The target was a radical SAM core domain-containing protein from Mesangiospermae.

Target sequence: MATYRSVFDAAELRAQLNDAGINTKFMASIWKYVLQNPGCELGEIPDLPSSAYRLLRTKFKPFTSTVHSVFHSTDGVTTKLLIKLQNGAFVEAVIMTYDTRLGKYGGKPRLGGPRSTLCISSQVGCKMGCKFCATGTMGFKNNLTSGEIVEQLVHASLLTNIRNIVFMGMGEPLNNYTALVEAVRVMTGSPFQLSPKRITVSTVMPPKFVLCRYSYQLYYVYYYPCHSI

Starting minibinder: MTEKREFKFKYIDSNGEEKSGTAKVVVIRNGDELSLDPKGFELTVDDDLDDDDVDDLYQAMLDFAQFNVRFRRKLQ

A model of the two together, with the target as the first chain:
Amino acid sequence: MATYRSVFDAAELRAQLNDAGINTKFMASIWKYVLQNPGCELGEIPDLPSSAYRLLRTKFKPFTSTVHSVFHSTDGVTTKLLIKLQNGAFVEAVIMTYDTRLGKYGGKPRLGGPRSTLCISSQVGCKMGCKFCATGTMGFKNNLTSGEIVEQLVHASLLTNIRNIVFMGMGEPLNNYTALVEAVRVMTGSPFQLSPKRITVSTVMPPKFVLCRYSYQLYYVYYYPCHSI
Amino acid sequence: MTEKREFKFKYIDSNGEEKSGTAKVVVIRNGDELSLDPKGFELTVDDDLDDDDVDDLYQAMLDFAQFNVRFRRKLQ
């Protein structure tokens, strides 16, 4: 009944600010403060209109999800965050760190260095017991809100600098298109300011990457063998 | 155990034109786990991209390959 929305759910935050007659320019200020002060309460955010604080306290939280567990692979490449959502469901966010100098482009070594990529889930997978898998042989899944999608980046950013994002976790990203696009808009805007070229969306019909509107182009990659790698 | 694999892909360049490329990967099998050998990853595209576009495409394709290899066993 009394559920909170993530402050990172831009559509909901904007709608509530508009309904209260509060300038939506404060959204970026709210996000910036939460990023810089992850343990904060929303009432601590300075320089907001006085009417904003009641709205924020009653309807929003800086995080509606928590990191339940963190797992590190033995080779040090992978860090998996098991994230518990407000409704008790779990999703996985996976960080991989890779040194791009180890591979090749056109037969020659690449420049670069160690980089971290975050794999984000777009739909609810069941708790590890696969409740949806057991009852959902029909493929039923719950969509994440755009705020829950963005929170995965916020949680991961507390562990390491995230350079790239891929939507290859739980769920089919294009089945949650509205939330996905809203989340990407937040991630590529102030204060996150990720480059749209560093955000990749993978789909199974056919597999495509969908780039953010920042370039006004869909930047996509088809994976064309109807086979796995 | 190692296995060499290859997949073809298409991308849209900064001019809106569809281009093609190939990624070569080396998959390492350790029991039930699969991983990508970073030294075996190679990307080739049909066009001369500038350094920034190469950097972004290379990273995107490397990520795609890495997560696909890992997810086949852990998330599916």

Every structure here, and every gain, loss or tie in binding, was computed rather than measured.

We looked first at Tyr58→Leu + Gln66→Ile + Leu75→Arg in the binder. The predicted call was little change in binding, so the starting design remained the running best. From the binder's helix, Tyr58 had touched the target's Thr100, Gly103 and Arg110 and hydrogen-bonded to its Lys104 backbone. Leucine, lacking a hydroxyl, kept only Arg110 and picked up Tyr105. Ile66 traded the target's Tyr98 for Val77, while position 75 stayed out of contact. The pose shifted, and gains perhaps offset losses.

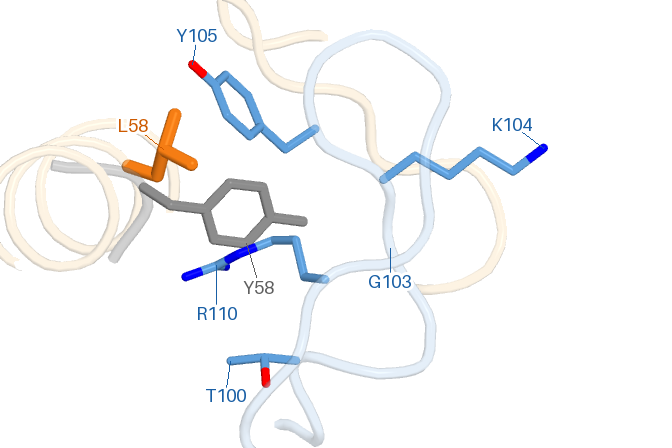
Tyr58→Leu is shown near the target's Thr100, Lys104, Tyr105 and Arg110, with the old side chain gray, the new one orange and target residues blue. Only one of the repeated predictions is pictured each time, with dashes for its possible hydrogen bonds; only those that persist from model to model count as bonds in the text.

Arg5→Glu + Tyr58→Glu + Val69→Ala made the binder a worse predicted partner for the target. Glu58 formed a salt bridge with the target's Arg110 but gave up tyrosine's other contacts. Glu5 only grazed the target, and Ala69 had no lasting contact. The pose moved, and an attractive charge pair was apparently not enough to carry the set.

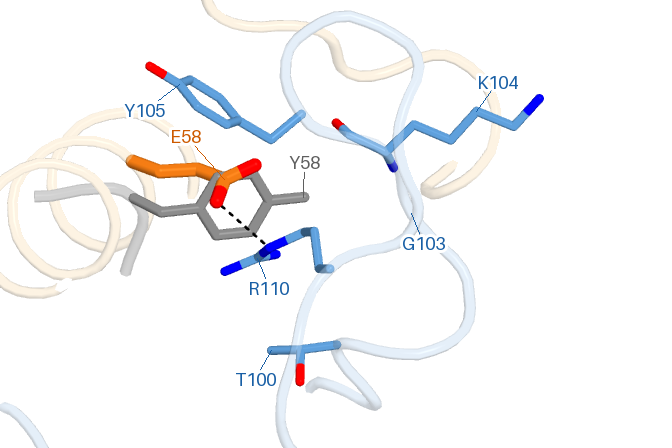
Tyr58→Glu is shown with the target's Thr100, Lys104 and Arg110.

Predicted binding after Glu42→Trp + Tyr58→Trp + Gln66→Ile was about the same. The broad ring of Trp58 kept tyrosine's contacts and spread onto the target's Tyr98 and Tyr105, while Ile66 added Val77. But Trp42, on a strand, lost glutamate's hydrogen bond to the target's Gly107 backbone, and the binder's Pro38 left the target's Tyr98 and Leu102. Extra bulk brought no net benefit.

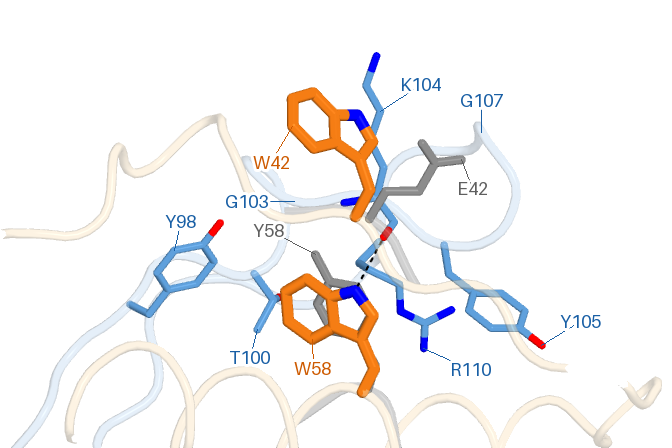
Tyr58→Trp and Glu42→Trp are shown with the target's Tyr98, Lys104, Tyr105 and Gly107.

Next came Leu43→Met + Ala60→Ile + Phe64→Ile. The predicted call was enhanced binding, and this became the running best. Met43 preserved leucine's backbone hydrogen bonds with the target's Lys104 and Gly106, and its contact with Tyr105. On the helix, Ile60 brushed the target's Thr200, as alanine had. Position 64 moved from the target's Phe209 and Tyr223 to Met168. A compact, branched side chain may have suited that nonpolar spot, though no change was tested alone.

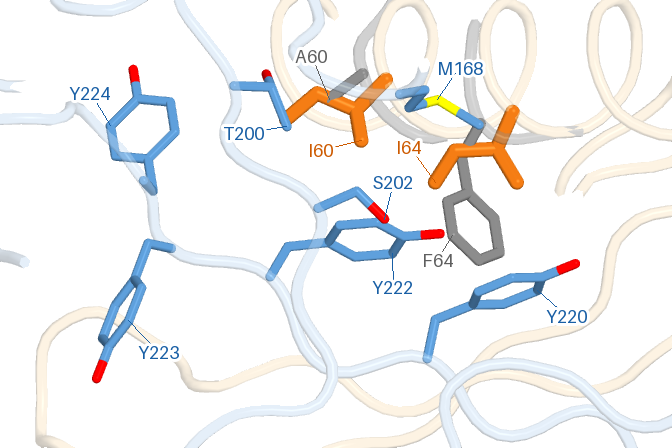
Phe64→Ile and Ala60→Ile are shown with the target's Met168, Thr200 and Tyr223.

With Val45→Ile + Tyr58→Gln + Gln59→Ala, the binder was predicted to bind better, and we carried all three forward in the running best. Ile45, on a strand, still leaned against the target's Tyr105 and added a backbone hydrogen bond to it. Gln58 shed the ring contacts but kept the bond to the target's Lys104 backbone. Ala59 exchanged a hydrogen bond with the target's Arg115 for close contact with Arg115 and Tyr98. The pose shifted, bringing the binder's Phe41 against the target's Tyr98. Smaller helix side chains may have allowed a snugger seat.

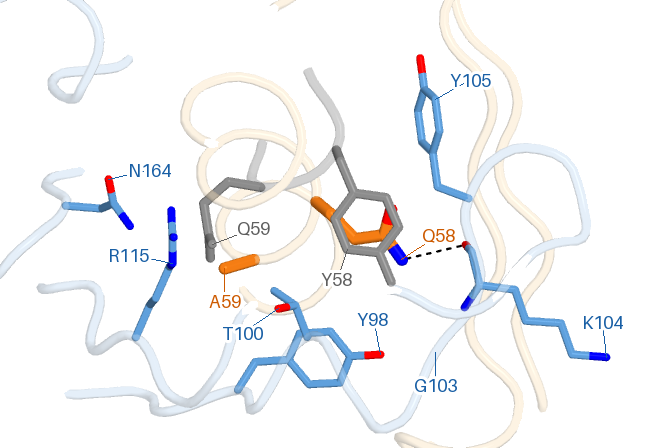
Tyr58→Gln and Gln59→Ala are shown with the target's Tyr98, Lys104 and Arg115.

Modelled binding after Pro38→Lys + Leu49→Ala + Asp56→Glu was much weaker. The helix residue Asp56 had formed salt bridges with the target's Arg115, Arg163 and Arg198. Glutamate, with the same charge but a longer reach, kept only Arg115 and touched Tyr219. In the binder's loops, Lys38 lost proline's backbone bond to the target's Tyr98, and Ala49 lost a faint touch on Tyr219. Both the arginine cluster and the loop's shape plausibly mattered.

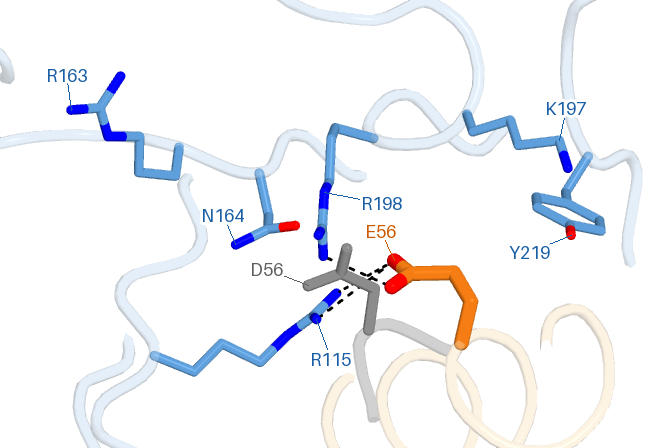
Asp56→Glu is shown with the target's Arg115, Arg163, Arg198 and Tyr219.

We then looked at Arg5→Leu + Phe9→Val + Asp63→Met, and the predicted call was reduced binding. Met63 stretched from the helix to the target's Leu118, Cys119 and Val166, but could not replace aspartate's hydrogen bond to Thr117. Leu5 settled against the target's His227, and Val9 remained marginal. With the pose displaced, wider nonpolar contact seemed not to repay the lost polar bonds.

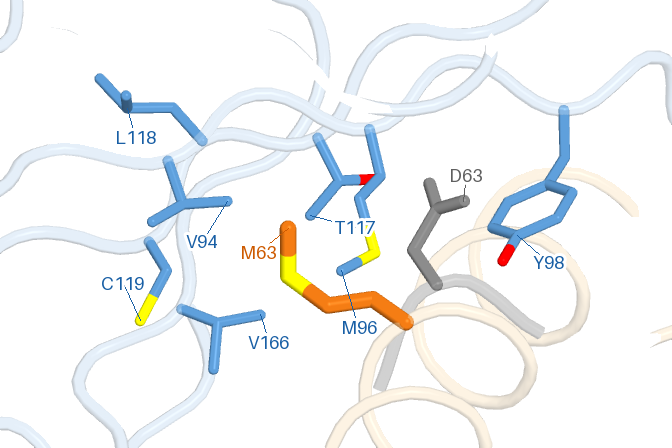
Asp63→Met is shown with the target's Met96, Thr117, Cys119 and Val166.

Lys8→Asn + Lys10→Gln + Ala59→Gly made the binder bind far worse in the model. On the first strand, Asn8 still touched the target's Tyr224, and Gln10 retained the backbone pairing with Tyr222. Gly59 made a backbone bond to the target's Arg115, but had no methyl group to rest against Tyr98. The binder's Pro38 and Phe41 also left that tyrosine. Glycine's tendency to loosen helices may have contributed.

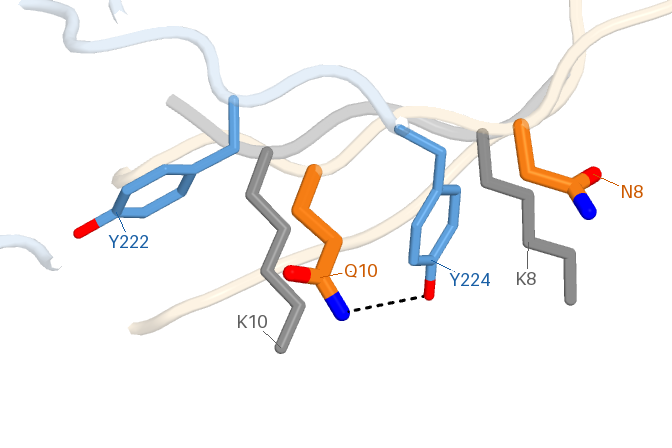
Lys10→Gln and Lys8→Asn are shown with the target's Tyr222 and Tyr224.

Computed binding after Glu42→Asp + Asp53→Ile + Lys74→Thr was weaker. Asp42 kept glutamate's contacts and added a hydrogen bond to the target's Gly106 backbone, while Thr74 just brushed the target's C-terminal end. Uncharged Ile53, on the helix, forfeited the salt bridge to the target's Lys197. That was one likely cost, alongside the binder's Pro38 and Phe41 again leaving the target's Tyr98.

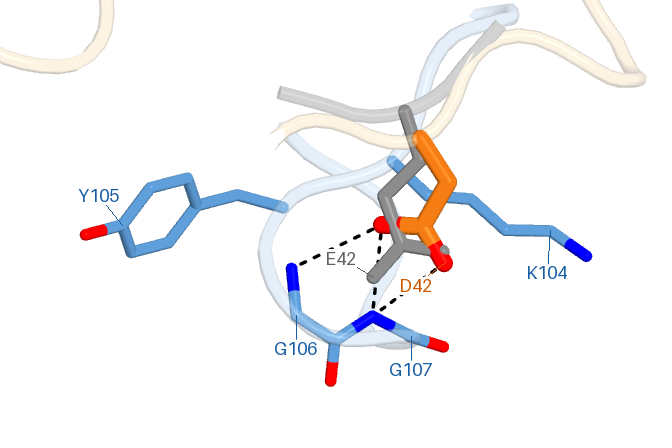
Glu42→Asp is shown with the target's Lys104, Gly106 and Gly107.

For Tyr11→Met + Asp55→Tyr + Lys74→Met, the predicted call was sharply reduced binding. The helix residue Asp55 had formed salt bridges with the target's Arg110 and Arg115. Tyrosine lay against Arg110 and Leu111 but offered no countercharge. Met11 kept the target's Tyr219 and added Val221, and Met74 made no lasting contact. Removing an acid from such a positive patch was the most evident liability.

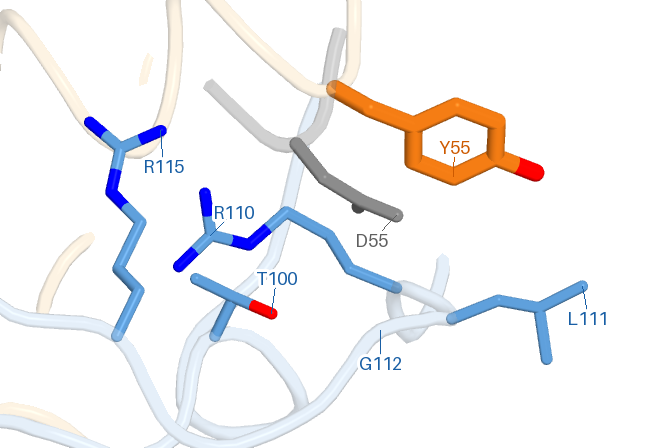
Asp55→Tyr is shown with the target's Arg110, Leu111 and Arg115.

Phe9→Leu + Lys10→Met + Asp55→Glu left the binder predicted to bind worse. Glu55 preserved both arginine bridges and added hydrogen bonds to the target's Thr100 and Gly112 backbone. Met10 stayed paired with the target's Tyr222, and Leu9 remained peripheral. The binder's Asp56 lost some close contact with the target's Arg115, but the contacts did not really explain the decline.

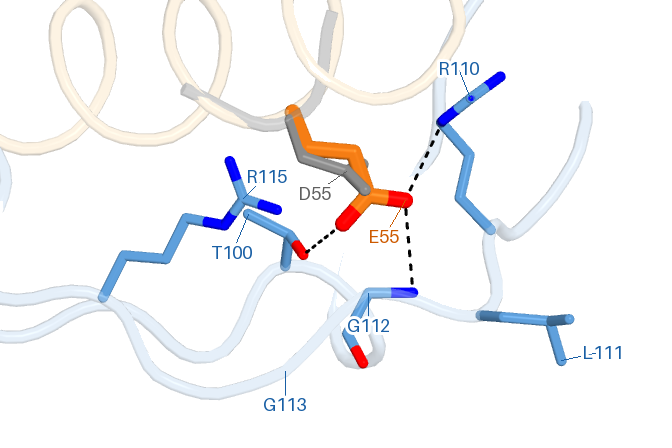
Asp55→Glu is shown with the target's Thr100, Arg110, Gly112 and Arg115.

Predicted binding after Lys10→Arg + Glu18→Ile + Arg70→Asn was much weaker. Arg10 touched the target's Tyr222, but the backbone bond joining the strands there was gone. Asn70, short and neutral, lost the helix's salt bridge to the target's Asp75 and its contact with Thr78. Position 18 stayed off the interface. The pose shifted, perhaps because separate anchors had given way together.

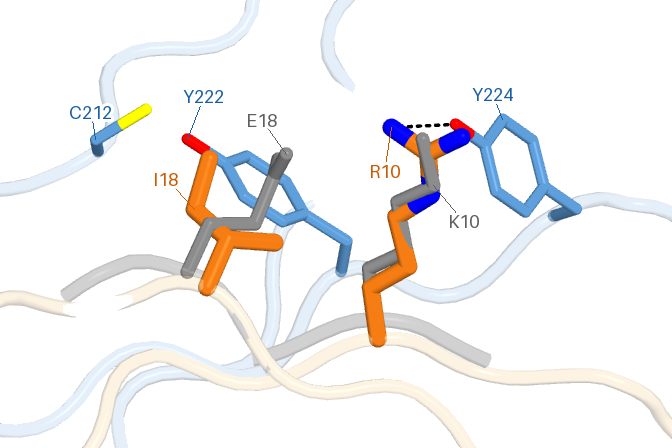
Lys10→Arg and Glu18→Ile are shown with the target's Cys212, Tyr222 and Tyr224.

We looked at Phe9→Met + Leu49→Phe + Asp53→Glu, where the predicted call was greatly reduced binding. Locally, little looked harmful: Glu53 held the salt bridge to the target's Lys197, Phe49 rested against Tyr219, and Met9 stayed marginal. Elsewhere, the binder's Asp56 and Ala59 lost close contact with the target's Arg115, and its Thr44 lost a bond to the target's Gly106. These indirect losses offered only a partial explanation.

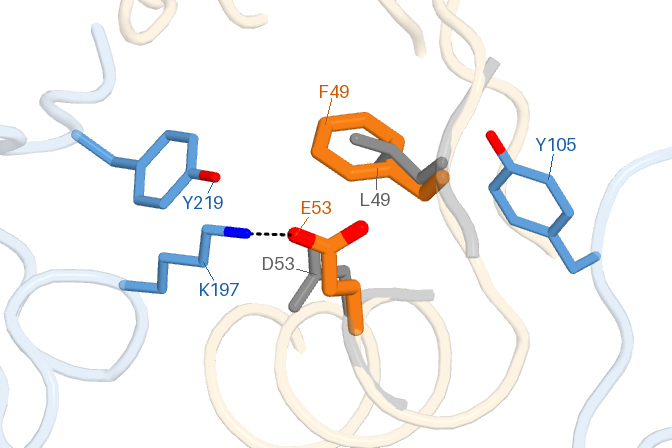
Asp53→Glu and Leu49→Phe are shown with the target's Tyr105, Lys197 and Tyr219.

Ser14→Gln + Asp51→Asn + Phe71→Arg made the binder a poorer partner in the prediction. Gln14 reached from a loop to the target's Lys197. Asn51 still hydrogen-bonded to the target's Arg110, but without the salt bridge. Arg71 left the target's Val94 for Val204, and as the pose moved, the binder's Phe67 lost Val94 and Met96. A charge beside that nonpolar patch may have unsettled the helix.

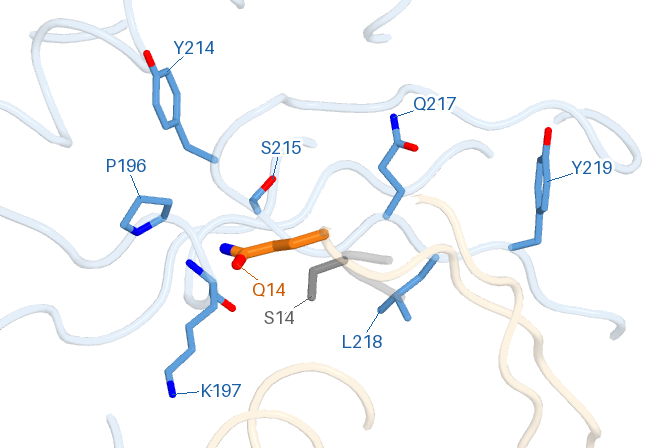
Ser14→Gln is shown with the target's Lys197, Gln217, Leu218 and Tyr219.

Modelled binding after Asp55→Ser + Asp56→Glu + Arg73→Asn was far weaker. Ser55 hydrogen-bonded to the target's Leu111 backbone but surrendered both arginine bridges. Glu56 paired with the target's Arg115 and Arg163, yet once more missed Arg198. Asn73 lost a slight touch on the target's Ile229. The pose shifted, consistent with this stretch of helix needing well-placed negative charge.

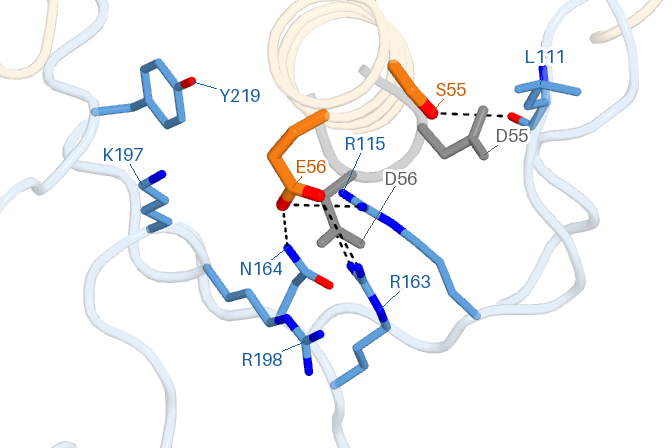
Asp56→Glu and Asp55→Ser are shown with the target's Leu111, Arg115, Arg163 and Arg198.

For Ile12→Met + Ala59→Leu + Val69→Ala, the predicted call was much reduced binding. Leu59 kept the target's Tyr98 and Arg115 and added Asn164, but the pose moved. Met12 lost both close contact and backbone pairing with the target's Tyr220, and the neighboring pairing with Tyr222 also vanished. Position 69 remained peripheral. Leucine may have crowded the helix, or methionine may have supported the strand less well than beta-branched isoleucine.

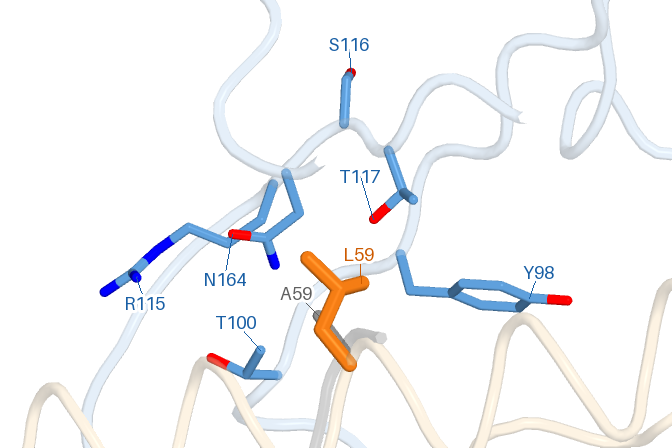
Ala59→Leu is shown with the target's Tyr98, Arg115 and Asn164.

The best design overall came from the fifth step. It carried Leu43→Met + Val45→Ile + Tyr58→Gln + Gln59→Ala + Ala60→Ile + Phe64→Ile, and was predicted to bind better than the start, with a confidently modelled interface.

Final sequence: MTEKREFKFKYIDSNGEEKSGTAKVVVIRNGDELSLDPKGFEMTIDDDLDDDDVDDLQAIMLDIAQFNVRFRRKLQ

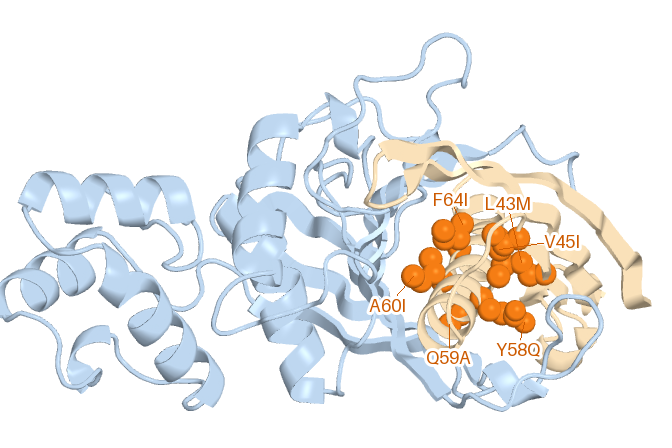
The whole final complex is shown with the target pale blue, the binder pale orange and the side chains that differ from the start as orange spheres.

So what did this target want? Changes always came in groups, so the lessons for single positions were inferences. The predictions favored backbone pairing on both sides of the helix: binder positions 10 and 12 with the target's Tyr222 and Tyr220, and positions 41 to 45 along its Lys104 to Gly107 loop. The binder's Met43 and Ile45 supplied nonpolar contact with the target's Tyr105, and its Pro38 and Phe41 with Tyr98.

Along the binder's helix, the predictions favored aspartates at 51, 53, 55 and 56, facing the target's Arg110, Arg115, Arg163, Arg198 and Lys197. They favored a hydrogen-bonding glutamine at 58, a small alanine at 59, and Asp63 bonded to the target's Thr117. Further along came nonpolar Ile60, Ile64, Phe67 and Phe71, covering the target's Thr200, Val166, Met168, Met96 and Val94, with the binder's Arg70 bridging to the target's Asp75.

The predictions argued against neutralizing or lengthening those aspartates, putting glycine or leucine at 59, placing a charge at 71, and disturbing the strand pairing or the grip on the target's Tyr98. Added contacts alone were no guarantee of better predicted binding.